An arginine stood out in the site on the target, shikimate kinase from Acetoanaerobium, because the starting nanobody reached it from two loops, with a CDR1 serine and a CDR3 glutamate. All structures and changes in binding described here were predicted, not measured.

Target: MKKIAFIGMMGCGKSSIANDISKDLALMLVSIDKMVEKELNLSISDIFEKFGEPYFRKIETKVLKNAVINESCIIDCGGGIILDSSNIEILKNNGYSIIFIDRNPEKILEEIDVNNRPLVKDNPTALIKIYNERIGLYKKYSDYIIENNNDYDYAINSVKSLIINL

Starting nanobody: QVQLQESGGGLVQPGGSLRLSCAASGSMSGVLGMGWYRQAPGKQREPVAISLAGGSTKYAEPVKGRFTISRDNAQNKVYLQMNSLKPEDTAVYYCWLRRFEYFVESWGQGTQVTVSS

Numbering runs sequentially along each chain, not by an antibody scheme. Every swap was in the binder, and each design was built on and compared with the running best.

The first swap, R to E at position 98 in CDR3, gave a large predicted gain and became the running best. Both side chains lay against target L119, so that contact doesn't explain it. Elsewhere, target E53 traded its salt bridge with binder R99 for a hydrogen bond to the backbone of binder S27, suggesting that the charge reversal acted through neighboring residues.

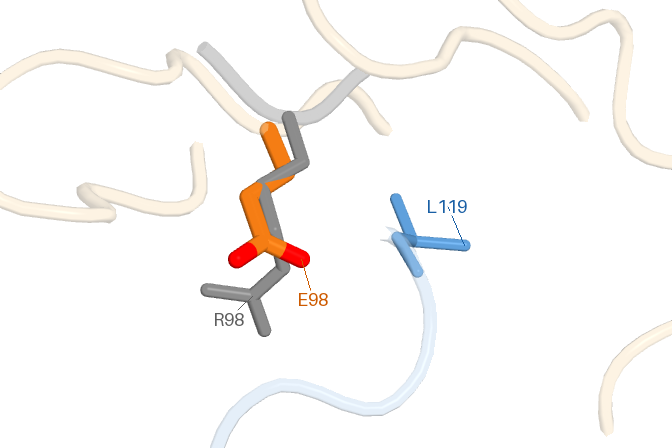
R to E at position 98 beside target L119, with the old side chain gray, the new one orange and the target blue. Throughout, dashed lines are the polar contacts of just the one model drawn; only those that persist from model to model count as bonds in the text.

With Y to M at position 102 in CDR3, predicted affinity fell. The tyrosine had hydrogen-bonded to target D33 and packed against D33, I44 and F48. Methionine, lacking both ring and hydroxyl, kept only I44.

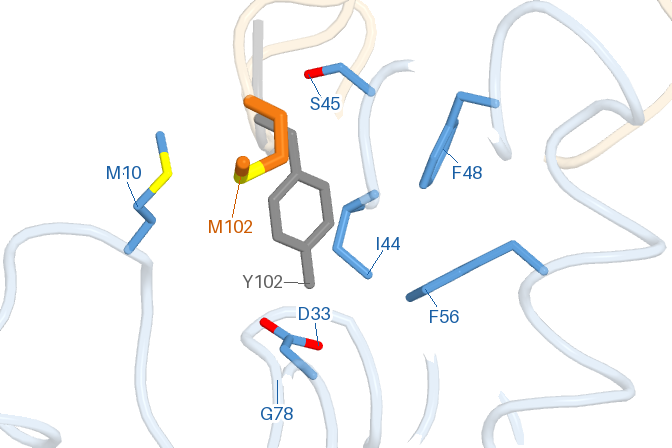
Y to M at position 102, near target D33, I44 and F48.

Combining G to R at position 30, G to M at 33, A to N at 53 and R to L at 99 was computed to be strongly unfavorable. No reliable pose emerged. Both CDR1 glycines had grazed the target, so long side chains may have crowded it, but no single swap can be blamed.

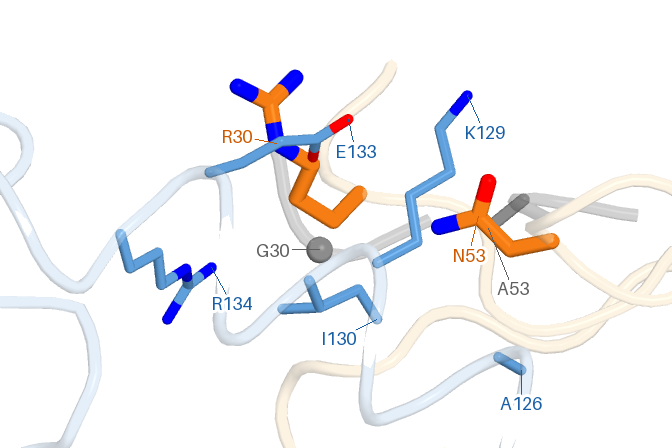
A to N at position 53 and G to R at 30, near target A126, K129 and I130.

Predicted affinity fell sharply with E to R at position 101 in CDR3. The glutamate had formed salt bridges with target R57 and R134 and a hydrogen bond to the G80 backbone. Arginine probably met repulsion there, and the binder could not be placed with confidence.

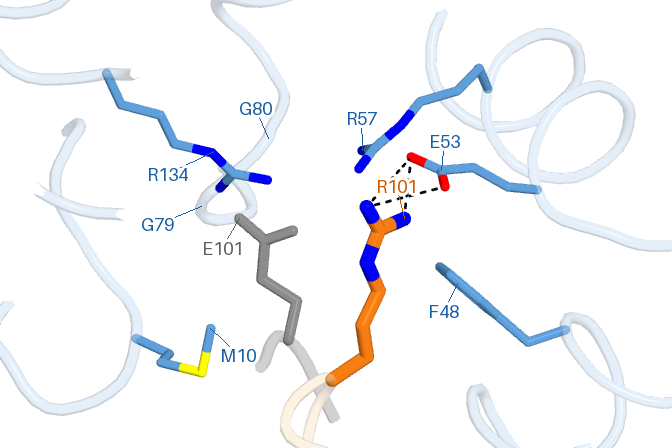
E to R at position 101, near target R57, G80 and R134.

S to N at position 27 with G to W at 33, both in CDR1, brought a large predicted loss. The serine's backbone had bonded to target E53, and the glycine had brushed target L119. Tryptophan may have been too bulky, though the pair left no dependable pose to check.

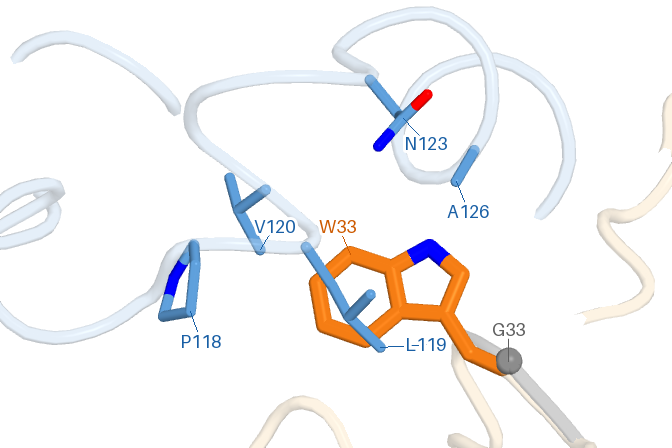
G to W at position 33, laid onto the earlier pose, near target L119 and V120.

G to N at position 54 in CDR2 left predicted affinity essentially unchanged. Glycine had only skimmed target K129, whereas asparagine hydrogen-bonded to target T125 and rested against T125 and A126. The added contacts brought no evident benefit, and the swap was not kept.

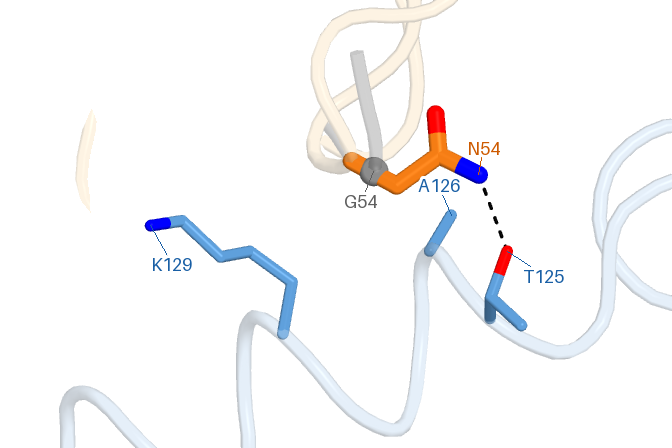
G to N at position 54, near target T125, A126 and K129.

The predicted effect of R to F at position 99 in CDR3 was negative. Both residues packed against target F48 and E53, but the positive charge plausibly suited that acidic neighbor better than a nonpolar ring did.

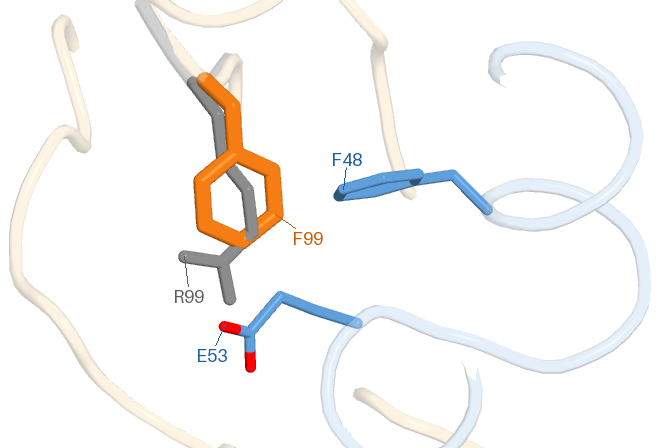
R to F at position 99, near target F48 and E53.

S to Y at position 29 in CDR1 was computed to be very unfavorable. Serine had touched target L83 and hydrogen-bonded to R134 through both backbone and side chain. The ring may not have fitted that spot, although the resulting pose was too uncertain to tell.

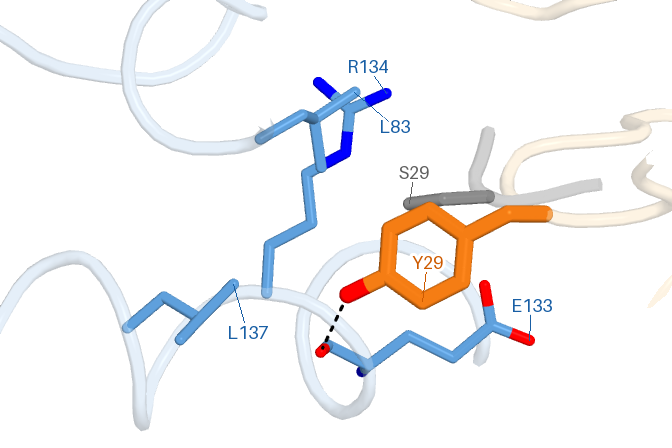
S to Y at position 29, near target L83 and R134.

Predicted affinity was lower with Y to K at position 102. Lysine made a salt bridge to target D33 and still reached I44, but lost F48, while binder E101 lost its bond to target G80. The charge pair apparently could not replace the ring's packing.

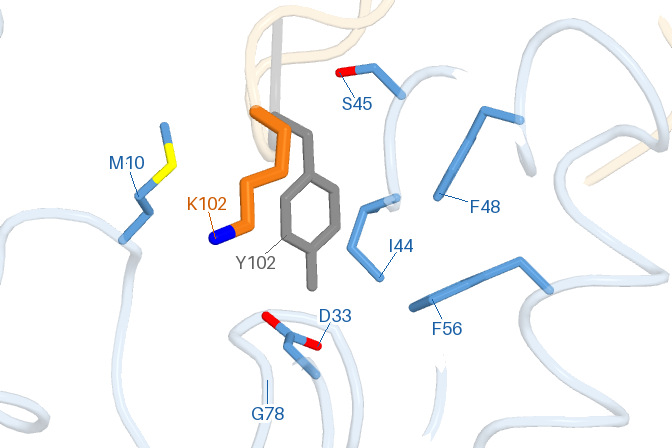
Y to K at position 102, near target D33, I44 and F48.

A design with S to F at position 29, W to Q at 96, E to Y at 98 and Y to K at 102 showed a large predicted loss. The old residues had engaged target R134, L119 and D33, among others. With no credible pose afterward, the damage could not be apportioned.

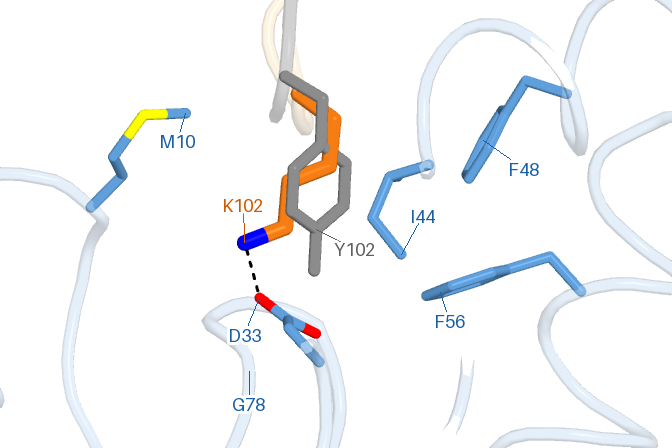
Y to K at position 102 in the combined design, near target D33 and F48.

Together, S to A at position 27, G to T at 30, G to T at 54 and F to I at 100 lowered predicted affinity. In a shifted pose, the threonines found new packing, and isoleucine exchanged target M9 and I112 for V120, A126 and I130. However, position 27 let go of target E53, and binder S29 lost a hydrogen bond to target R134, which may have outweighed the additions.

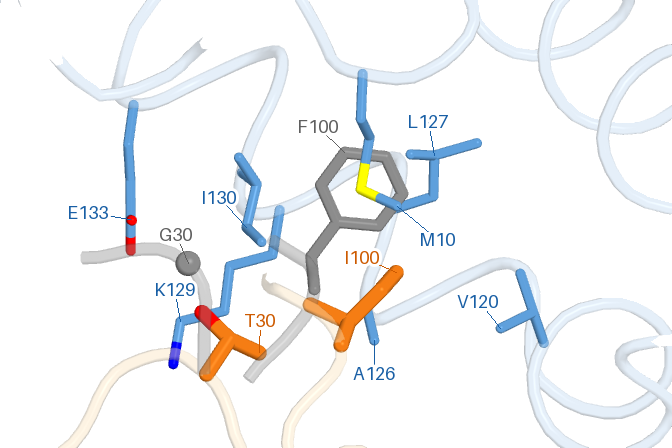
F to I at position 100 and G to T at 30, near target M10, A126 and I130.

On its own, S to L at position 29 was computed to be unfavorable. Leucine kept the contact with target L83 but neither hydrogen bond to R134, a likely cost when it had found no new partners.

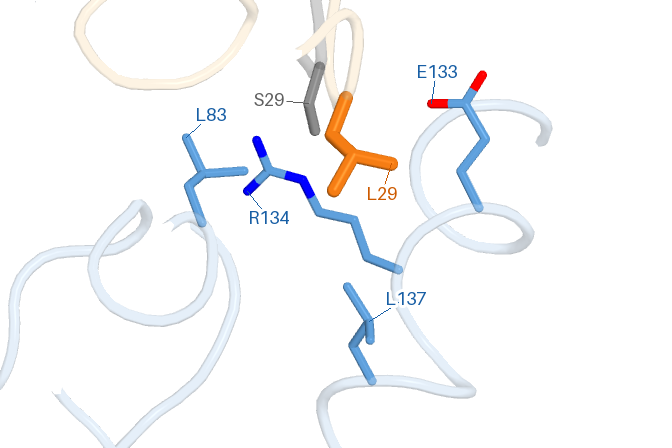
S to L at position 29, near target L83 and R134.

Predicted affinity was far lower after S to T at position 29 plus Y to F at 102. Though conservative, these swaps added a methyl group beside target R134 and removed the hydroxyl that could bond to target D33. No trustworthy pose remained to show which mattered.

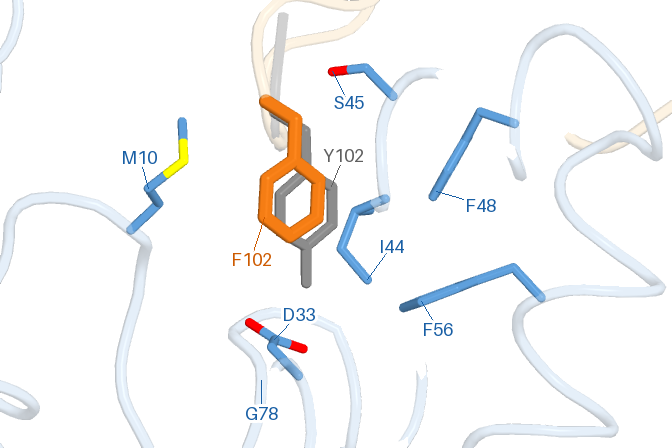
Y to F at position 102, near target D33, I44 and F48.

With F to N at position 103 and E to K at 105, both in CDR3, predicted affinity rose, making this the running best. Phenylalanine had packed against target M10, I112, R117 and V120, whereas asparagine touched only R117 and hydrogen-bonded to it. Position 105, previously without a steady contact, now put a like charge near that arginine. Meanwhile, binder E98 and R99 gained salt bridges to target R117 and E53, respectively, and binder K58 bonded to target N123. This polar network may explain the pair's result.

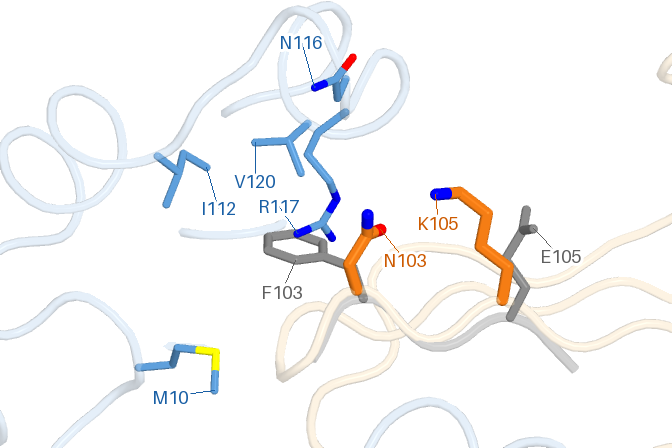
F to N at position 103 and E to K at 105, near target M10, R117 and V120.

E to L at position 101 had a strongly negative predicted effect. Leucine could supply neither the salt bridge to target R134 nor the hydrogen bond to the G80 backbone, and no convincing pose was found. As with arginine, losing the carboxylate seemed costly.

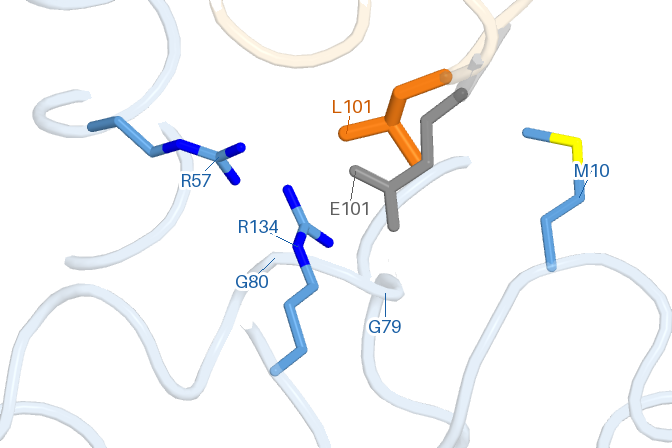
E to L at position 101, near target G80 and R134.

S to L at position 29, G to N at 54, F to I at 100 and N to Y at 103 jointly gave a predicted gain and became the running best. The pose shifted, and position 29 left target L83 and R134 for K129, I130 and E133. Binder N54 hydrogen-bonded with target D122 and N123, I100 settled against target M10, A126 and L127, and Y103 leaned on target R117 without the former hydrogen bond. Earlier, the leucine alone had been a predicted loss and the asparagine neutral, so their value probably depended on the other swaps and the new pose.

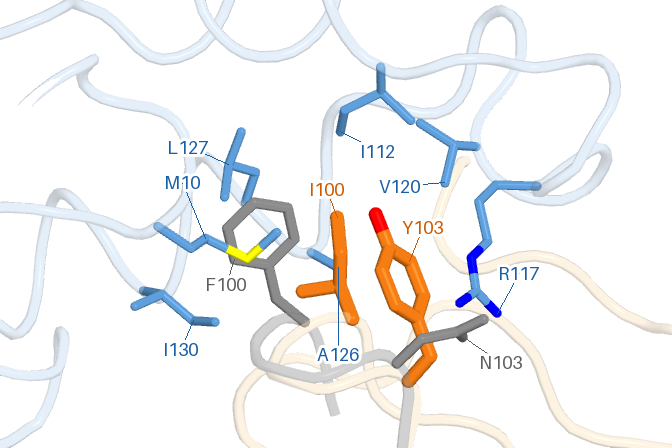
F to I at position 100 and N to Y at 103, near target M10, R117 and L127.

A large predicted loss followed G to Y at position 30, L to W at 32, A to R at 53 and E to L at 101. Three residues grew beside the target's V120 to I130 stretch, and the acid paired with target R134 was removed. The pose was unresolved, and the swap at 101 may have sufficed, given its earlier result.

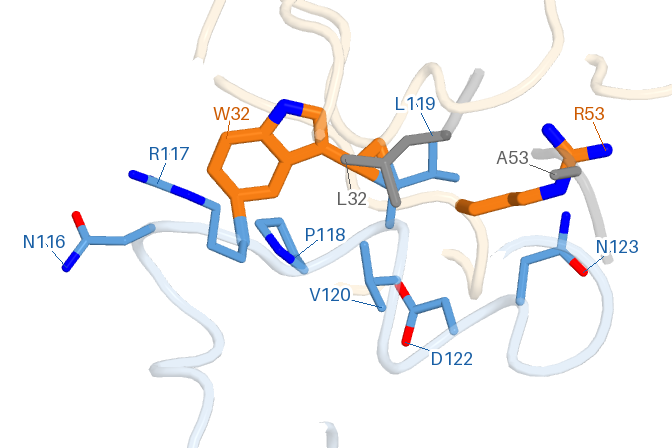
L to W at position 32 and A to R at 53, near target L119, V120 and N123.

I to V at position 50 with N to R at 54, both in CDR2, was computed to be unfavorable. The shorter valine scarcely reached target L119, and arginine gave up the hydrogen bonds to target D122 and N123. A new salt bridge from binder K58 to target D122 apparently did not compensate.

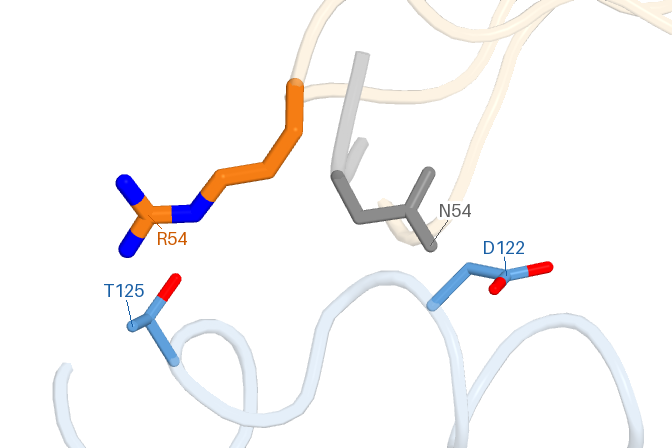
N to R at position 54, with the old binder laid onto the new pose, near target D122 and T125.

The overall best was the design carrying L29, N54, E98, I100, Y103 and K105. Its predicted affinity was far higher than the starting nanobody's, and its interface was modelled with moderate confidence.

Final nanobody: QVQLQESGGGLVQPGGSLRLSCAASGSMLGVLGMGWYRQAPGKQREPVAISLANGSTKYAEPVKGRFTISRDNAQNKVYLQMNSLKPEDTAVYYCWLERIEYYVKSWGQGTQVTVSS

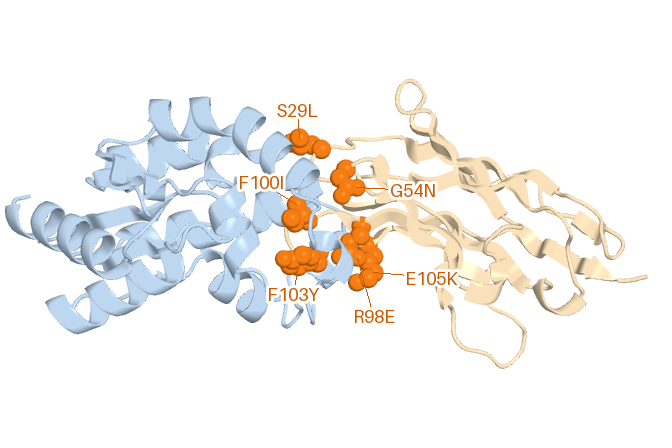
The whole final complex, with the target pale blue, the binder pale orange and side chains that differ from the start as orange spheres.

Against this target, the predictions favored two CDR3 anchors: glutamate at 101 facing target R134, and tyrosine at 102 bonding to target D33 while packing against I44 and F48. Around them, they preferred glutamate over arginine at 98 and arginine over phenylalanine at 99. Hydrophobic binder residues at 32, 50, 52 and 96 covered target L119 and V120, with another at 100 against target M10 and L127. Binder L29, N54, I100, Y103 and K105 were favored only in combinations, so they should not be assumed to transfer singly. The predictions argued against replacing either anchor, giving up the serine's hydrogen bonds at 29 without new packing, putting an aromatic ring there and, less certainly, loading positions 30 and 33 with bulky side chains.